# Fitting an antibody to the acidic face of an AraC effector-binding domain

Carboxylates are comfortable in water, and a binder that covers them must replace the hydrogen bonds it takes away. This site, on an AraC effector-binding domain-containing protein from Planococcaceae, mixes glutamates and aspartates with aromatic and aliphatic side chains, so an antibody has to satisfy charge and shape together.

The target sequence is: MVQVEMTHLMEGTKMQPKLLKRDAFTIVGYQFEASLVELEKNKLDLAYYNELVLHKDLVPDRMTDEVTFIQSYPLTEHFNPRQDRFKHIIGYKVRKALSLPDNMVSYTVPACHYMKAKHMGSPQEIHDTHDYLFAFCEEHQEYTPLGFDLEEWSLSYNPFTSVNEVDVYLAVR

The starting antibody Fv is: VH: QVQLVQSGAEVKKPGASVKVSCKASGYKIKSTDLHWVRQAPGQGLEWMGYIIPANGNAKYNEKFRGKATMTSDTSASTAYMELSSLRSDDTAVYYCARTSFYRRLIKYWGQGTTVTVSS VL: DIVMTQSPSTLSASVGDRVTITCKASQDISNYLAWYQQKPGKAPKLLISDYGRAKSGVPSRFSGSGSGTEFTLTISSLQPDDFATYFCQQFYTTPYTFGQGTKLEIK

Computed backbone of the complex, before any changes:
Amino acid sequence: MVQVEMTHLMEGTKMQPKLLKRDAFTIVGYQFEASLVELEKNKLDLAYYNELVLHKDLVPDRMTDEVTFIQSYPLTEHFNPRQDRFKHIIGYKVRKALSLPDNMVSYTVPACHYMKAKHMGSPQEIHDTHDYLFAFCEEHQEYTPLGFDLEEWSLSYNPFTSVNEVDVYLAVR
Amino acid sequence: QVQLVQSGAEVKKPGASVKVSCKASGYKIKSTDLHWVRQAPGQGLEWMGYIIPANGNAKYNEKFRGKATMTSDTSASTAYMELSSLRSDDTAVYYCARTSFYRRLIKYWGQGTTVTVSS
Amino acid sequence: DIVMTQSPSTLSASVGDRVTITCKASQDISNYLAWYQQKPGKAPKLLISDYGRAKSGVPSRFSGSGSGTEFTLTISSLQPDDFATYFCQQFYTTPYTFGQGTKLEIK
Repeated sequence: MVQVEMTHLMEGTKMQPKLLKRDAFTIVGYQFEASLVELEKNKLDLAYYNELVLHKDLVPDRMTDEVTFIQSYPLTEHFNPRQDRFKHIIGYKVRKALSLPDNMVSYTVPACHYMKAKHMGSPQEIHDTHDYLFAFCEEHQEYTPLGFDLEEWSLSYNPFTSVNEVDVYLAVR
Repeated sequence: QVQLVQSGAEVKKPGASVKVSCKASGYKIKSTDLHWVRQAPGQGLEWMGYIIPANGNAKYNEKFRGKATMTSDTSASTAYMELSSLRSDDTAVYYCARTSFYRRLIKYWGQGTTVTVSS
Repeated sequence: DIVMTQSPSTLSASVGDRVTITCKASQDISNYLAWYQQKPGKAPKLLISDYGRAKSGVPSRFSGSGSGTEFTLTISSLQPDDFATYFCQQFYTTPYTFGQGTKLEIK
């Protein structure tokens, strides 16, 4: 499955998005606010990812070693992700948030429907996959974006390689 | 598919004005900026500015300030650009174009509206 | 305003050739550069954004590279459909600006 999909996507072909429902779940990790310009200029994803992995043993009751990235933003009359700051969370899924390090947060993602696509490529290209999901929802107006999305990184986050496999979810109603 | 459908070609005399429309098909025009780009015959592309359909605010390339007026009607999923005090060097194809959400890349283009200014 | 300078202005090549088009920015624009293809009488089509990979629906023979002030569009093996005019565009800051274009012609 993974090798076939990676090879297929590495040749520039995208799979059709899939609709699915997910139950609520809890993330423990780091929360910060940034625009995309700030994120890229300061390499914030890499910095927080490395810090999270370095301190993963401080996250009690992890369900997996898979890292989840969450982006939450207003879908208001005027929001530009390049210039406007929005919420980012990078963390591990946990069964329950017991005792936390002082600089970590617990965040519960509500039960929700998602439009899912698989990203195969470099981390820098991930926002193309997010844009693909947004465009799909605009073309299929029965799906309305809710203002947050998820990335589940089954491999290490590595900005120096084009060999990444990431499940990308756009929350929809 | 997401489409931007523009109004038809216009022939105008110097001193007149023209209003070009750009209608979104297959989506609502609330969540991204709508850009206008012109191309004079045999020339390159010039960015004219954008409008934010959600609030009607526009940002203009200084070259076109006072020449172009951008407006939108979100209930009709339509953006407009009015060119005033037309001159022969305003003869061009005028494109509307829409950006993607995250990247703000100009990705979706209208078919273009040819405006010809001649006496 | 950020000036985008393309070279060459015109390029003659044959089917099967590898071609390279260069775009230089008058200041550092990081990776905020896009490449467009335009055929006569048609609107521009986005080929490549800031990370150099071809967009969905764009053949993999198109690739981009560069950051900062110098950027390159490469077509690895020209096909008949590739004869067109190519524009770079910075989207780092307003006013957004385009290169003057490179017309790719059949030899």

Numbering runs sequentially along each chain, without an antibody scheme. All structures and binding changes here come from a computer model's assessment of each variant, not from measurement. Each design is made from the best so far, called the parent, and only an improvement replaces it.

## Light-chain S56A

Does losing a hydroxyl in CDR-L2 matter? The swap is predicted to be neutral. The pose shifts, but neither serine nor alanine keeps a consistent contact with the target.

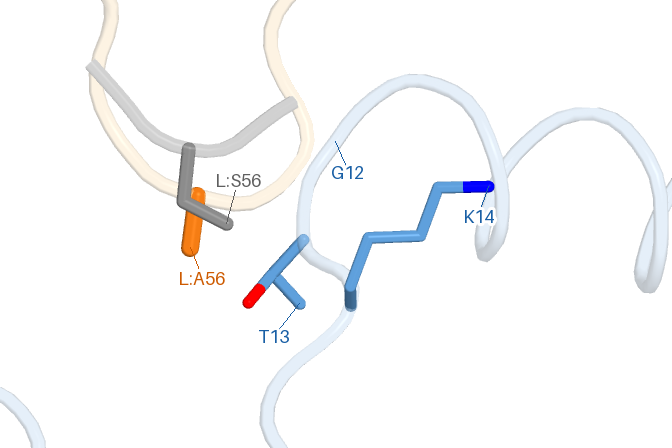
Light-chain S56A, with the old side chain in gray, the new one in orange and target G12, T13 and K14 in blue. Only one of the repeated predictions is pictured each time, with dashes for its possible hydrogen bonds; a bond that most other predictions lack is treated as absent in the text.

## Heavy-chain R103Q and light-chain Y32W

What if CDR-H3 loses a charge while CDR-L1 gains a larger ring? Predicted affinity holds about level. Glutamine replaces arginine's salt bridge to target D128 with hydrogen bonds to D128 and D131. Tryptophan gives up tyrosine's hydrogen bond to target E40 but reaches L36 and V37. The pose moves and CDR-H3 loses some aromatic packing, so gains and losses may cancel.

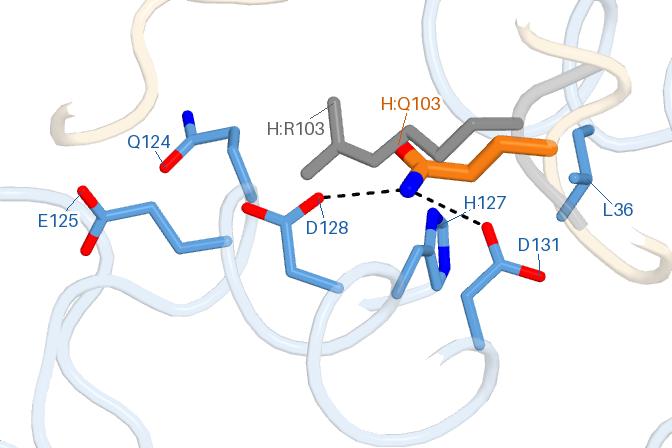
Heavy-chain R103Q beside target H127, D128 and D131.

## Heavy-chain I52L and light-chain R53E

How does a reshaped CDR-H2 side chain fare alongside a charge reversal in CDR-L2? Predicted binding is weaker. Leucine rests against target E77, where isoleucine meets H78. The new glutamate forfeits a salt bridge to target E125 and sits close to both E125 and E11. Repulsion is a likely cause, though the swaps are not tested separately.

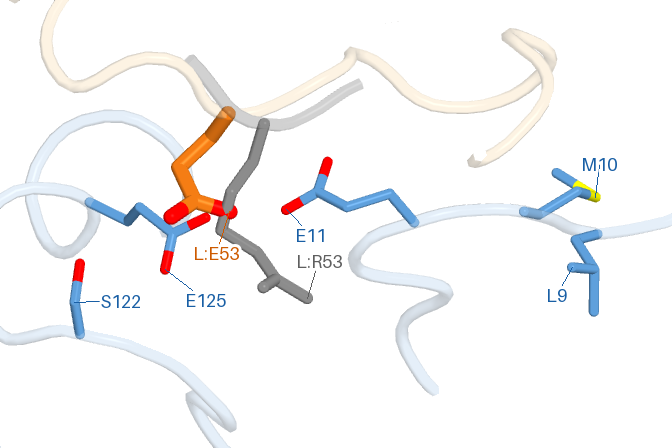
Light-chain R53E near target E11 and E125.

## Light-chain R53N

And an uncharged residue at that position? Asparagine is predicted to be tolerated. It loses the bridge to target E125 and only grazes M120, but in the shifted pose heavy-chain K30 pairs with target E77, which may compensate.

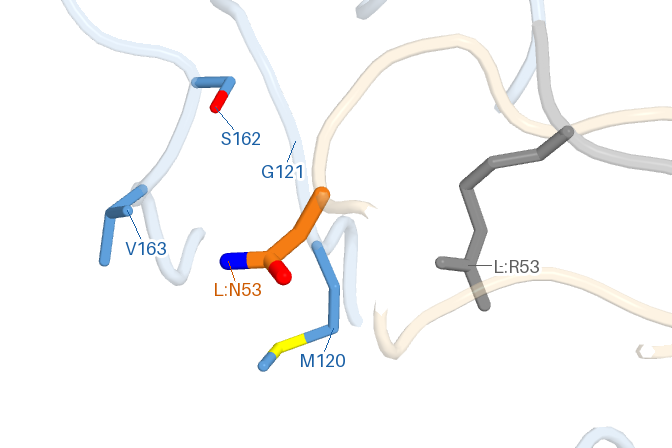
Light-chain R53N near target M120 and G121, with the old binder laid onto the new pose.

## Heavy-chain S100T and Y102W

What comes of enlarging two CDR-H3 residues? Predicted affinity increases, and this design becomes the parent. Threonine keeps serine's hydrogen bond and packing with target D131. Tryptophan loses tyrosine's hydrogen bond to target D149 and its contact with F134, but adds packing against Q71, P81, F86 and D131. The broader ring plausibly fills this pocket better, although the credit belongs to the pair.

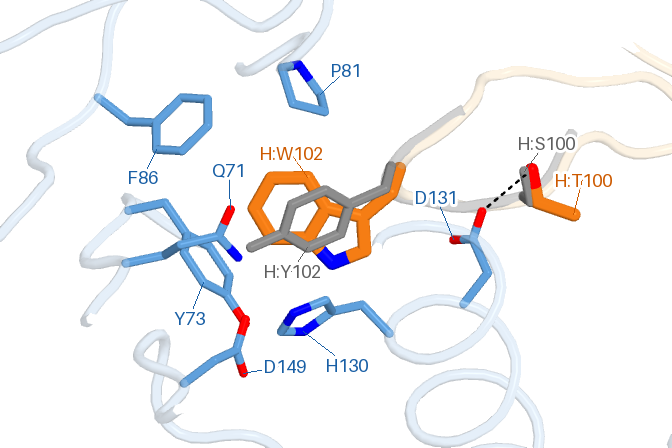
Heavy-chain S100T and Y102W among target Q71, Y73, P81, F86, H130, D131 and D149.

## Light-chain N31K

What does a positive charge in CDR-L1 do? It is predicted to be beneficial, and it carries forward. Asparagine only brushes target E40, whereas the longer lysine forms a salt bridge with it. Heavy-chain R103 also gains a bridge to target D128 and a hydrogen bond to the Q124 backbone, so some of the benefit may be indirect.

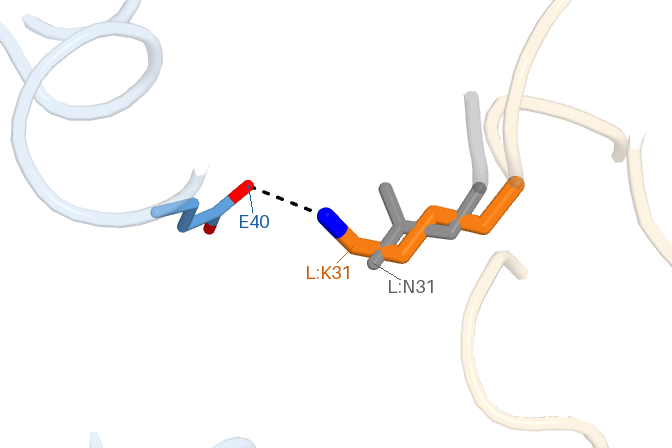
Light-chain N31K beside target E40.

## Heavy-chain W102G

What happens when this CDR-H3 position has no side chain? Predicted affinity decreases sharply. In the parent, tryptophan lies among target L36, Y73, P81, F86, H127 and H130. With glycine, the antibody cannot be placed reliably, probably because the pocket is emptied and the loop is more flexible.

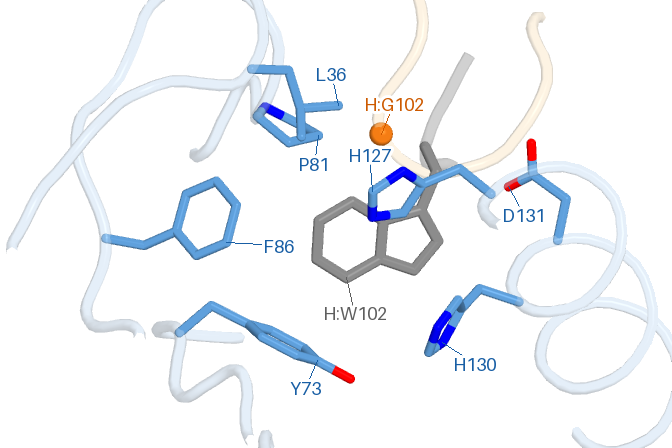
Heavy-chain W102G laid onto the parent's pose, among target L36, Y73, P81, F86 and H130.

## Heavy-chain S31Y and light-chain K31S

Suppose CDR-H1 gains a ring while the CDR-L1 lysine becomes serine? The combination is predicted to be neutral, so the parent keeps its lysine. Tyrosine trades a hydrogen bond to target E138 for contact with L75 and F134, while light-chain S31 holds target E40 by a hydrogen bond instead of a salt bridge. The pose shifts and heavy-chain R103 loses its recent gains. New packing may offset the lost polar contacts.

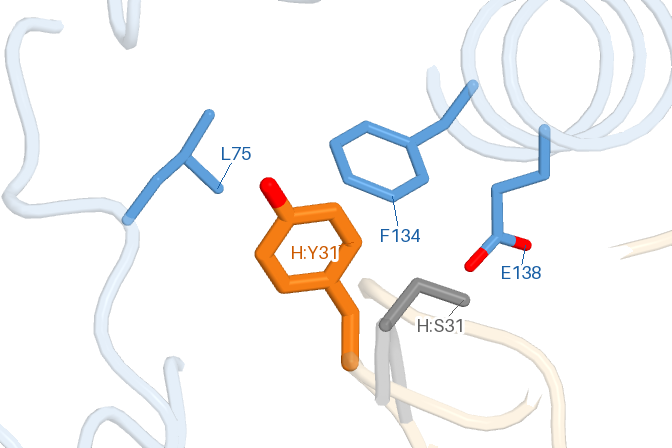
Heavy-chain S31Y near target L75, F134 and E138.

## Heavy-chain S31N and T32Y

How do neighboring swaps in CDR-H1 play out? Predicted binding is stronger, and both join the parent. Asparagine gives up serine's hydrogen bond to target E138, and tyrosine supplies one from a position where threonine hardly reaches. The heavy-chain G26 backbone also gains a hydrogen bond to target Q141. The loop may sit better this way, but neither swap is isolated.

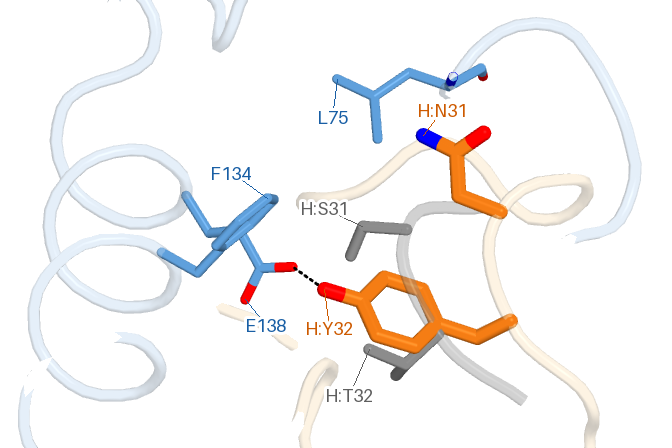
Heavy-chain S31N and T32Y with target L75, F134 and E138.

## Heavy-chain Y27F

Does this CDR-H1 hydroxyl contribute? Predicted affinity is essentially unchanged without it. Either ring only skims target E138, leaving the hydroxyl no evident job at the interface.

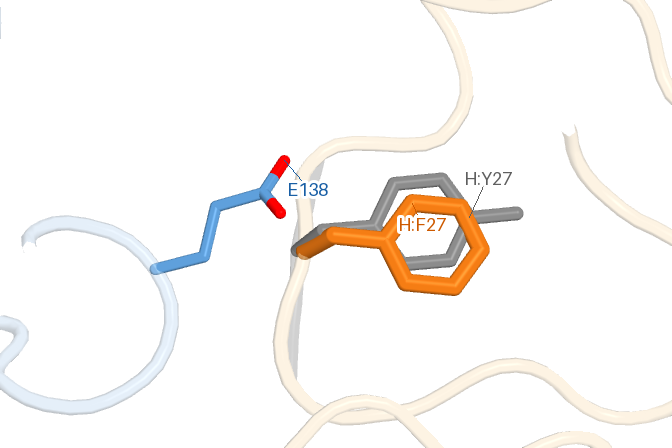
Heavy-chain Y27F beside target E138.

## Heavy-chain G26R and light-chain F91W

What about larger side chains in CDR-H1 and CDR-L3? They are predicted to be tolerated, without gain. Arginine keeps glycine's backbone hydrogen bond to target Q141 and finds no salt bridge. Tryptophan loses phenylalanine's backbone hydrogen bond to target R82, and some light-chain packing elsewhere disappears. The contacts do not explain why these losses cost so little.

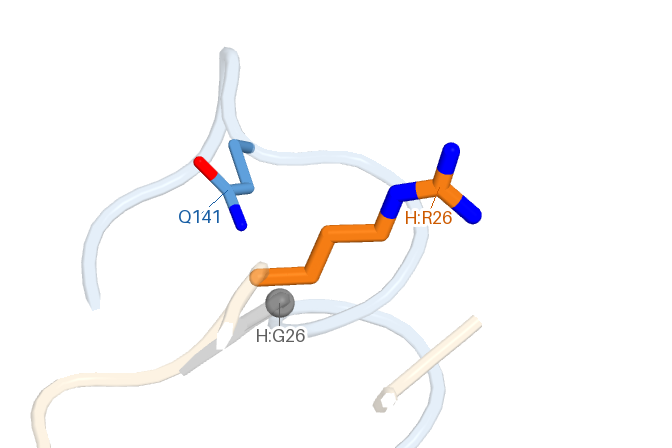
Heavy-chain G26R beside target Q141.

## Heavy-chain W102V and light-chain Y51S

Can smaller residues stand in for two aromatics? Predicted affinity is far lower, and no dependable pose emerges. The swaps remove the CDR-H3 ring from its pocket and the CDR-L2 ring that lies against target Q124 and E125. Given the glycine result, valine is probably too small, though serine may contribute.

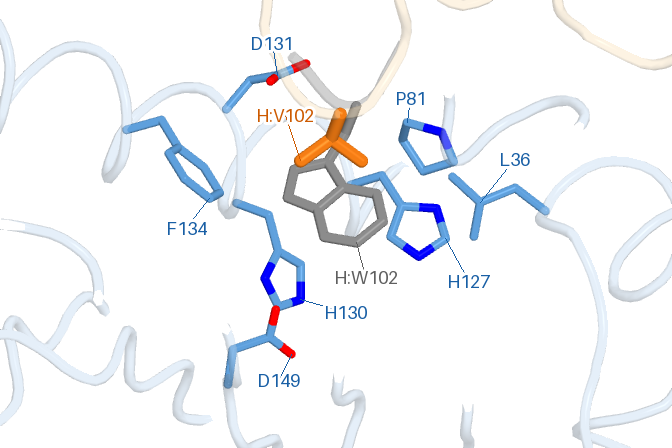
Heavy-chain W102V with target L36, P81, H127, H130 and F134.

## Heavy-chain I52H and light-chain S49Y

What follows from adding rings in CDR-H2 and the light-chain framework? The pair is predicted to be deleterious. Histidine keeps isoleucine's contact with target H78 and adds hydrogen bonds to it, while tyrosine presses against D128, which serine scarcely touches. However, light-chain K55 loses its bridge to target D128, and light-chain Y51 loses its packing. Disturbing CDR-L2 may outweigh the new bonds.

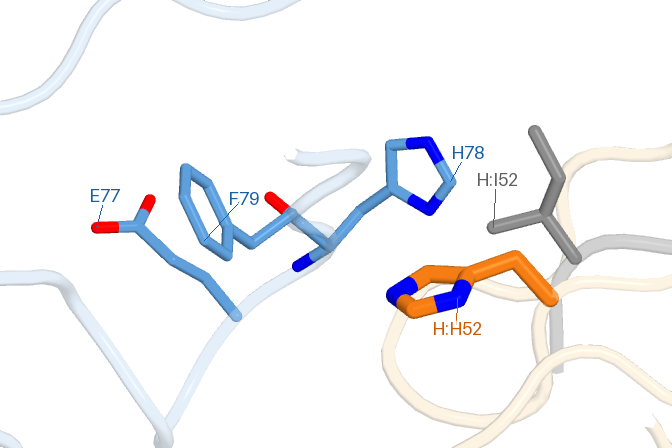
Heavy-chain I52H near target E77, H78 and F79.

## Heavy-chain T100Y

Is there room for another aromatic in CDR-H3? The swap is predicted to be severely damaging. Threonine tucks against target D131 and hydrogen-bonds to it, while the tyrosine variant has no trustworthy pose. Since serine and threonine both fit, crowding is the likely explanation.

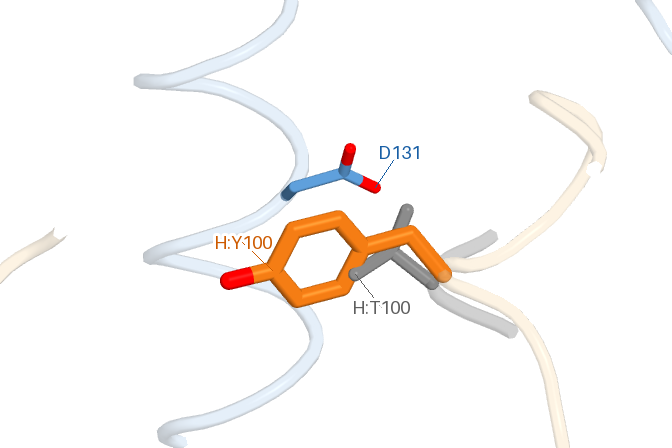
Heavy-chain T100Y laid onto the parent's pose, beside target D131.

## What this target wants

The best design carries heavy-chain S31N, T32Y, S100T and Y102W with light-chain N31K. Its predicted binding is far stronger than that of the starting antibody, and its interface is modelled with confidence.

Its sequence is: VH: QVQLVQSGAEVKKPGASVKVSCKASGYKIKNYDLHWVRQAPGQGLEWMGYIIPANGNAKYNEKFRGKATMTSDTSASTAYMELSSLRSDDTAVYYCARTTFWRRLIKYWGQGTTVTVSS VL: DIVMTQSPSTLSASVGDRVTITCKASQDISKYLAWYQQKPGKAPKLLISDYGRAKSGVPSRFSGSGSGTEFTLTISSLQPDDFATYFCQQFYTTPYTFGQGTKLEIK

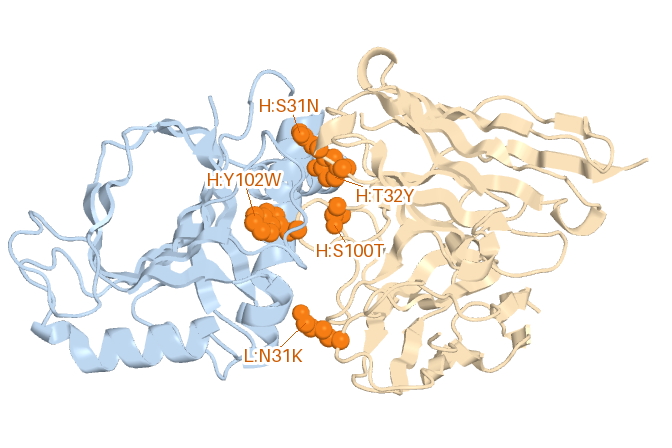
The final complex, with the target in pale blue, the binder in pale orange and side chains that differ from the start as orange spheres.

The predictions favor an interface centered on heavy-chain CDR-H3: a small hydroxyl residue at 100, phenylalanine at 101 and tryptophan at 102. The rings cover the target's hydrophobic patch around Y73 and F134, while the hydroxyl and the loop backbone satisfy target D131.

Around that core, they favor cations and hydrogen bond donors facing the acids. Heavy-chain Y32 and R98 meet target E138, heavy-chain R103 and light-chain K55 meet target D128, and light-chain Y32 meets target E40. Lysine is favored over asparagine at light-chain 31, although its salt bridge is absent from the final model.

Individual salt bridges appear negotiable when other contacts replace them. The clearest things to avoid are shrinking heavy-chain 102 and putting a bulky ring at heavy-chain 100. Paired swaps also caution against an acid at light-chain 53 and extra bulk at light-chain 49.